The surface this binder covers is a mostly helical patch, with adjoining loops, where leucines and aromatic rings lie among polar and charged side chains. It belongs to a bacterial VapC family toxin from a type II toxin-antitoxin system, and the binder is a nanobody.

Target: MARYLLDTHTLLWHLEESAELPIMVRELLLQPTNQVFISVASWWEMAIKLSIGKLNTRAPLAQLMQLADQGYFKSLAIEPSHLLQLAQLPFPANGHRDPFDRLLIAQAQAENLTLLSRDAKFDAYSVQRLS

Starting nanobody: EVQLVESGGGLVQAGGSLRLSCAASGFSFRGRYMYWYRQAPGKEREWVAAILNPRSTAYADSVKGRFTISRDNSKNTVYLQMNSLKPEDTAVYYCNVPLRSEDGDSEDYWGQGTQVTVSS

All structures and verdicts on binding here are predicted, not measured. Nanobody residues are numbered sequentially, not by an antibody scheme. Each round makes substitutions in the incumbent, the best nanobody so far, and is judged against it.

Round 1. In the binder's CDR3 loop, Arg100 rests against target Asp69 and forms a salt bridge with it. What does reversing the charge with p.Arg100Asp do?

Prediction: The substitution is neutral in silico, and the incumbent stays. Asp100 only grazes Asp69, which suggests that the salt bridge contributes little, as is common for ion pairs near solvent.

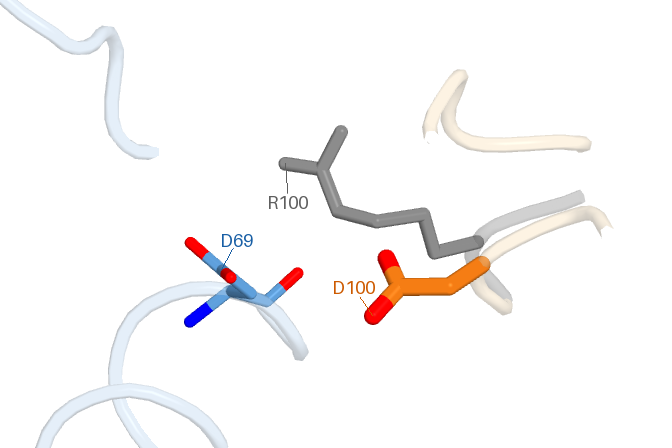
The p.Arg100Asp site beside target Asp69, with the old side chain gray, the new one orange and the target blue. Each close-up shows one of several predicted models, with close polar atoms joined by dashes; the text counts only contacts that most of the models share.

Round 2. In CDR2, Ser56 touches target Arg26, while Ala58 lies against target Glu27 and Leu30. How does p.Ser56Leu/p.Ala58Trp fare?

Prediction: The pair is predicted to be strongly deleterious and is dropped. No reliable bound arrangement emerges, so new contacts cannot be read. Added bulk may crowd the target helix, but either substitution could be responsible.

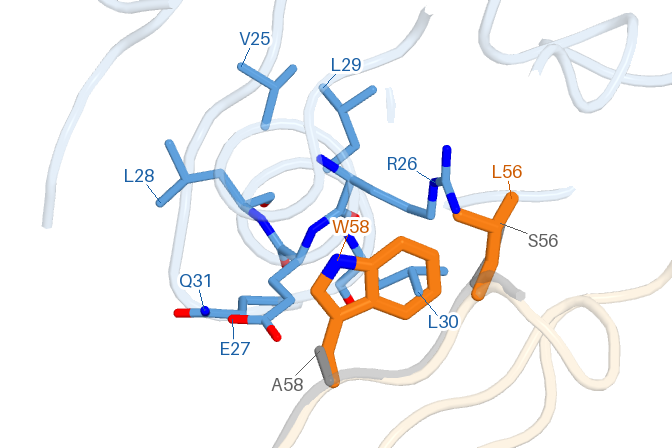
The p.Ser56Leu/p.Ala58Trp variant laid onto the incumbent's pose, near target Arg26, Glu27 and Leu30.

Round 3. Arg32 of CDR1 leans on target Gln70, and Ala50 of CDR2 meets target Leu30. What follows from p.Arg32Thr/p.Ala50Ile?

Prediction: The variant underperforms badly in silico and cannot be placed on the target with confidence. Branched isoleucine may not fit where alanine did, though shortening Arg32 could also matter.

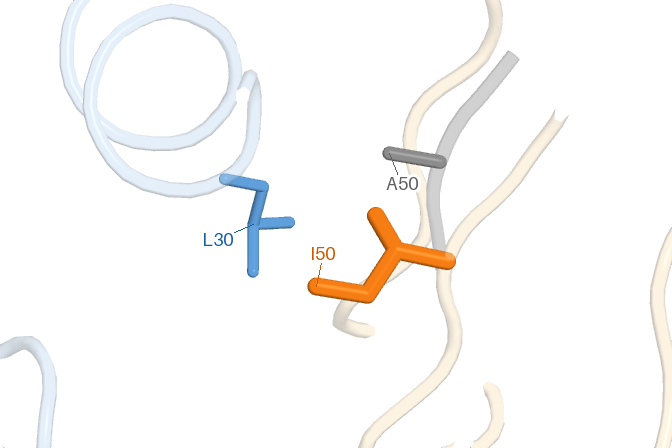
The p.Ala50Ile substitution beside target Leu30.

Round 4. What happens when p.Ala58Tyr alone replaces the binder's methyl group facing target Glu27 and Leu30?

Prediction: It is predicted to destabilize the complex severely, leaving no trustworthy pose. Here the loss belongs to position 58, which probably sits too close to the helix to house a ring.

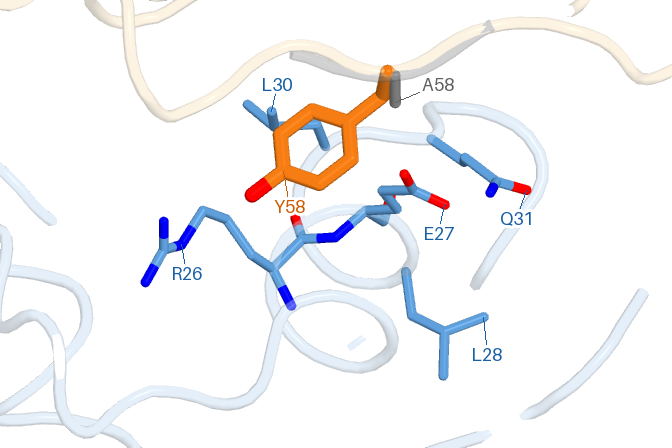
The p.Ala58Tyr variant laid onto the incumbent's pose, near target Glu27, Leu30 and Gln31.

Round 5. Binder Ala50 makes a nonpolar contact with target Leu30. What is the effect of p.Ala50Phe?

Prediction: The predicted effect is strongly negative, and the binding geometry becomes uncertain. Phenylalanine suits leucine chemically, so lack of room is the likelier problem.

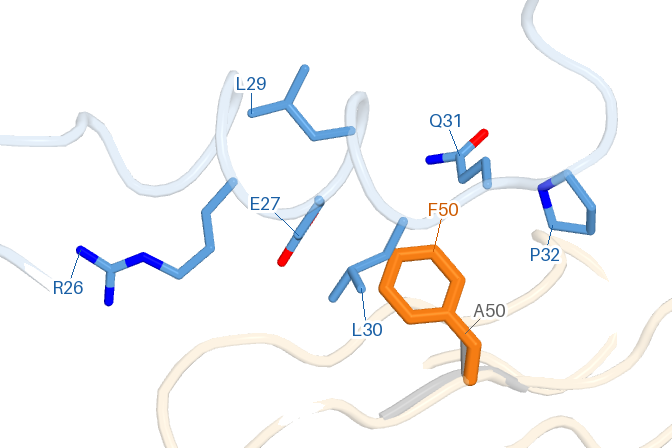
The p.Ala50Phe variant superimposed on the incumbent's pose, near target Leu30, Gln31 and Pro32.

Round 6. Tyr35 of CDR1 lies against target Pro32 and Tyr72. Arg55 of CDR2 touches target Ala19, hydrogen-bonds to the backbone of target Glu17, and bonds through its own backbone to target Arg26, whose like charge is close. How does p.Tyr35Phe/p.Arg55Trp compare?

Prediction: It underperforms by a wide margin in silico, with no dependable model of the complex. The lost hydroxyl, the lost arginine contacts or the bulky indole could each be the cause.

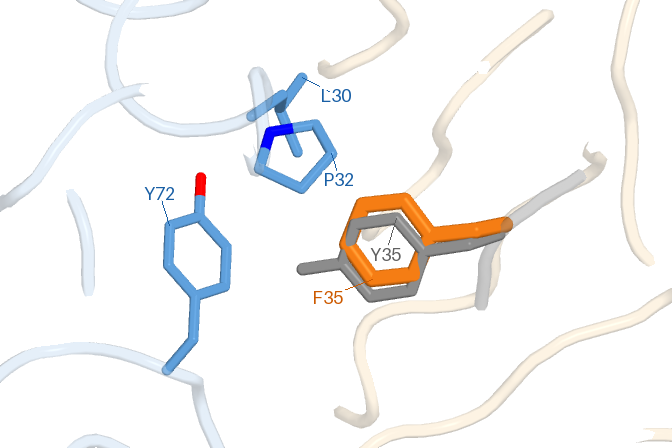
The p.Tyr35Phe substitution among target Leu30, Pro32 and Tyr72.

Round 7. Binder Arg32 and Ser56 contact target Gln70 and Arg26, respectively. What does p.Arg32Val/p.Ser56Pro bring?

Prediction: This pair is predicted to be highly deleterious, and its placement is unresolved. Proline might distort CDR2. However, both variants lacking Arg32 fare poorly, so that loss remains a suspect too.

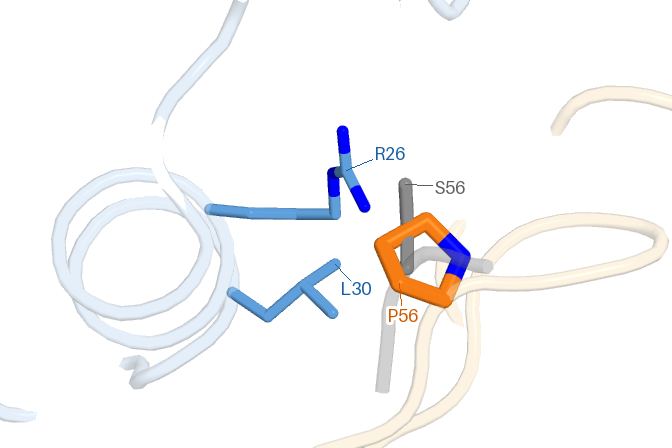
The p.Ser56Pro substitution near target Arg26 and Leu30.

Round 8. In CDR2, Ala50 sits against target Leu30, while Thr57 just brushes target Glu27 and Leu30. What comes of p.Ala50Phe/p.Thr57Trp?

Prediction: The substitutions are predicted to destabilize the complex greatly, and no credible pose is found. Phe50 is damaging enough alone, and Trp57 evidently offers no rescue.

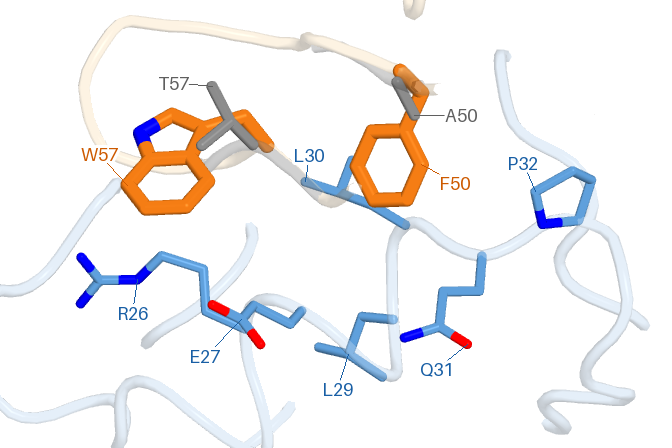
The p.Ala50Phe/p.Thr57Trp variant laid onto the incumbent's pose, near target Arg26, Glu27 and Leu30.

Round 9. Binder Ala50 and Ala58 share target Leu30, and Ala58 also meets target Glu27. How does p.Ala50Trp/p.Ala58Trp perform?

Prediction: The predicted effect is large and negative, so the starting design remains the incumbent. New contacts cannot be assigned, but crowding would fit the earlier results at both positions.

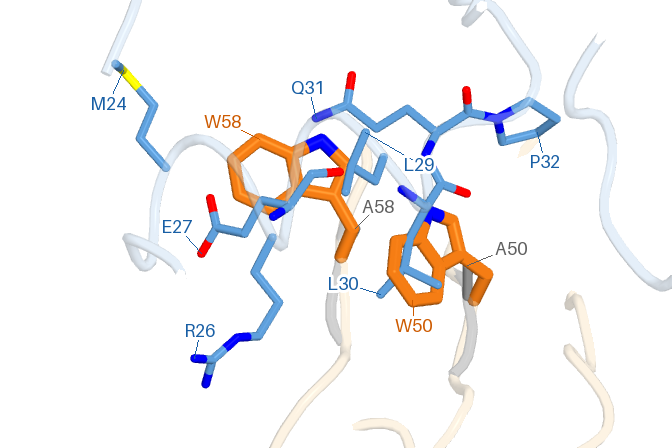
The p.Ala50Trp/p.Ala58Trp variant superimposed on the incumbent's pose, near target Glu27, Leu30 and Gln31.

Round 10. Leu52 of CDR2 makes only glancing contact with target His14 and Leu30. Does p.Leu52Ser change anything?

Prediction: It is predicted to be neutral and is not kept. Ser52 skims target Glu17 and Leu30, and binder Pro98 gains contact with target Gly71. Binder Arg55 loses its backbone hydrogen bond to target Arg26 but also escapes that like charge. Leucine apparently adds little here.

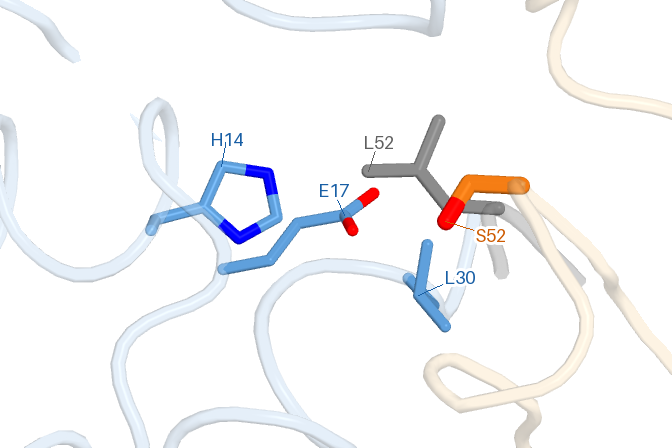
The p.Leu52Ser substitution with target His14, Glu17 and Leu30.

Round 11. Ser28 of CDR1 has no consistent contact with the target. What does p.Ser28Thr do?

Prediction: The variant ties with the incumbent in silico and is set aside. Thr28 finds no steady partner either, which probably explains the tie. Elsewhere, binder Asp108 settles against target Tyr72 without evident benefit.

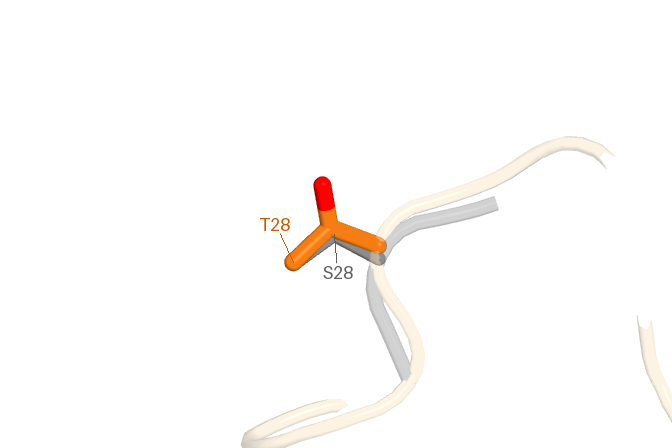
The p.Ser28Thr substitution, with no target residue close enough to draw.

Round 12. Ser106 of CDR3 also lacks a steady target contact. What about p.Ser106Thr?

Prediction: This substitution is predicted to be beneficial, and the variant becomes the incumbent. Thr106 now presses against target Tyr72, as does binder Asp108, while binder Pro98 meets target Gly71. The Asp108 and Pro98 contacts each appear in neutral rounds too, so threonine's added methyl group near the tyrosine is the likelier source of the gain.

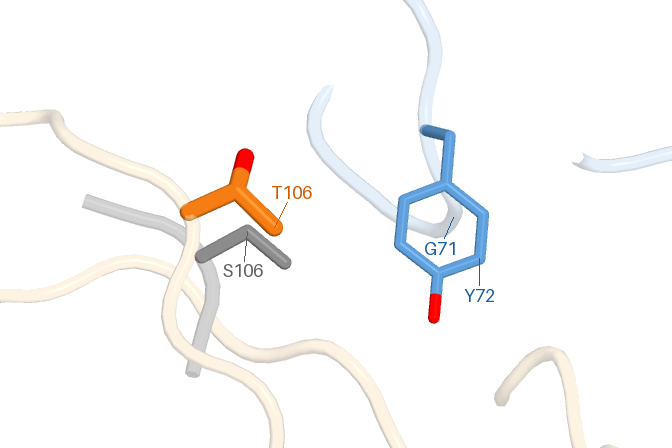
The p.Ser106Thr substitution beside target Gly71 and Tyr72.

Round 13. Binder Arg100 now hydrogen-bonds to the backbone of target Phe73, besides its packing and salt bridge with target Asp69. What is the result of p.Arg100Lys?

Prediction: The predicted effect is negligible, and arginine stays. Lys100 still touches Asp69 but makes neither polar link. As with aspartate, those links seem dispensable.

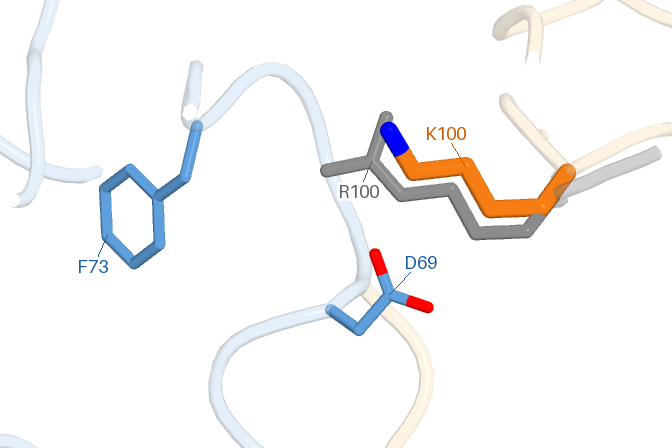
The p.Arg100Lys substitution with target Asp69 and Phe73.

Round 14. Binder Ala58 rests on target Glu27 and Leu30. How does the complex respond to p.Ala58Val?

Prediction: Valine is predicted to be strongly deleterious and is rejected. It keeps those contacts and reaches target Gln31, but binder Ala50 comes off target Leu30, and binder Asp108 no longer packs against target Tyr72. Even a small branched side chain may wedge the surfaces apart, so an added local contact can cost the wider fit.

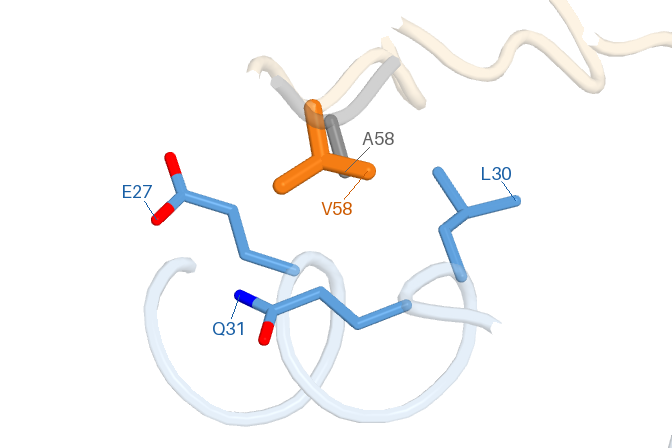
The p.Ala58Val substitution with target Glu27, Leu30 and Gln31.

Round 15. Binder Leu52 scarcely reaches target His14 and Leu30, and its neighbour Asn53 hydrogen-bonds to target Glu17. What follows from p.Leu52Tyr/p.Asn53Gly?

Prediction: The pair outperforms the incumbent in silico and is carried forward. Tyr52 lies against target His14, Leu15 and Glu17 and hydrogen-bonds to the Leu15 backbone. Gly53 hardly touches Glu17, but binder Ser56 now bonds to it, giving up contact with target Arg26. The backbone of binder Tyr33 also bonds to target Gln70. Tyrosine plausibly fills space that leucine left open, with glycine perhaps giving it room, but neither can be credited alone.

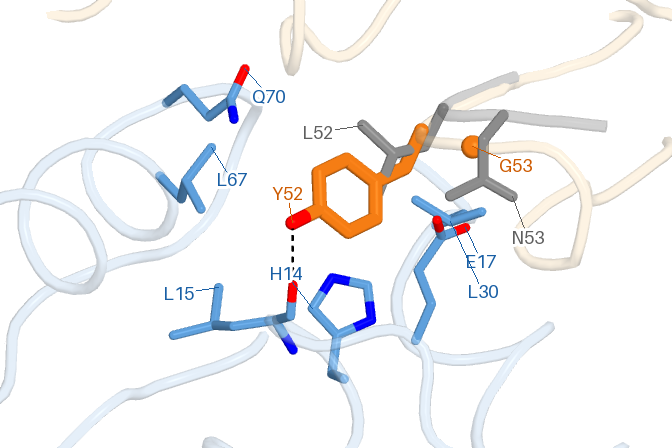
The p.Leu52Tyr/p.Asn53Gly substitutions near target His14, Leu15 and Glu17.

Round 16. Pro54 of CDR2 is in faint contact with target Glu17. What does p.Pro54Leu do?

Prediction: It is predicted to stabilize the complex and joins the incumbent. The Leu54 backbone hydrogen-bonds to Glu17, binder Arg55 leans on that glutamate, and binder Arg100 bonds to the backbone of target Asp69. Backbone hydrogen bonds from binder Gly31 and Tyr33 to target Gln70, and from Arg55 to target Arg26, disappear. Proline has no amide hydrogen to donate, so the gain may owe more to removing proline than to leucine's side chain.

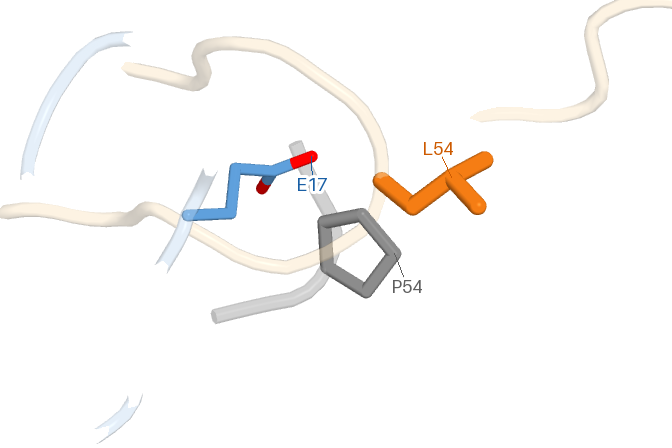
The p.Pro54Leu substitution beside target Glu17.

Round 17. Asn96 of CDR3 hydrogen-bonds to target Tyr72. How does p.Asn96Leu fare?

Prediction: The change is predicted to be neutral and is not adopted. Leu96 loses the bond and only brushes Tyr72, perhaps at little cost because other binder residues already hold that ring.

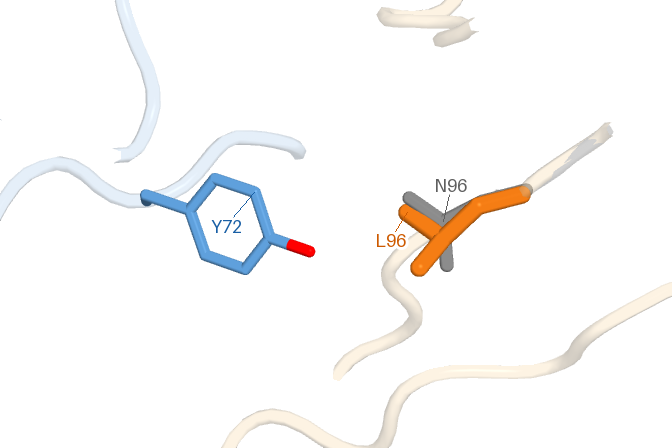
The p.Asn96Leu substitution beside target Tyr72.

The best design overall carries p.Leu52Tyr/p.Asn53Gly/p.Pro54Leu/p.Ser106Thr. It far outperforms the starting nanobody in silico, and its interface is modelled with confidence.

Final nanobody: EVQLVESGGGLVQAGGSLRLSCAASGFSFRGRYMYWYRQAPGKEREWVAAIYGLRSTAYADSVKGRFTISRDNSKNTVYLQMNSLKPEDTAVYYCNVPLRSEDGDTEDYWGQGTQVTVSS

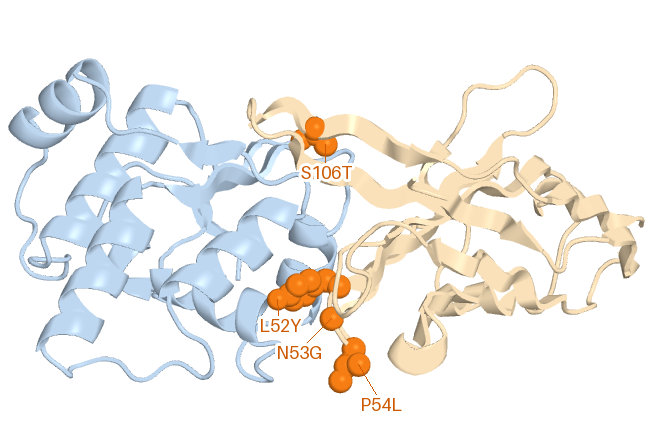
The final complex, with the target pale blue, the binder pale orange and the side chains that differ from the start as orange spheres.

Against this target, the predictions favor a binder that keeps a close-fitting centre and builds contacts around it. In the modelled interface, binder Tyr33 spans target His14, Leu30, Gln70, Gly71 and Phe73, binder Tyr35 and Trp47 cover target Pro32, and binder Lys64 pairs with target Glu27, though none is tested alone. Binder positions 50 and 58, facing target Leu30, favor a side chain as small as alanine.

Around that centre, the predictions favor binder Tyr52 together with Gly53 near target His14 and Leu15, a backbone at binder position 54 that can donate a hydrogen bond to target Glu17, and binder Thr106 against target Tyr72. The binder's charge at 100 and hydrogen bond at 96 appear optional. The main thing to avoid is added bulk at 50 or 58, where even valine at 58 is predicted to be very costly. Binder Arg32, Tyr35, Arg55 and Ser56 are safest left alone, although the evidence for them comes only from paired substitutions.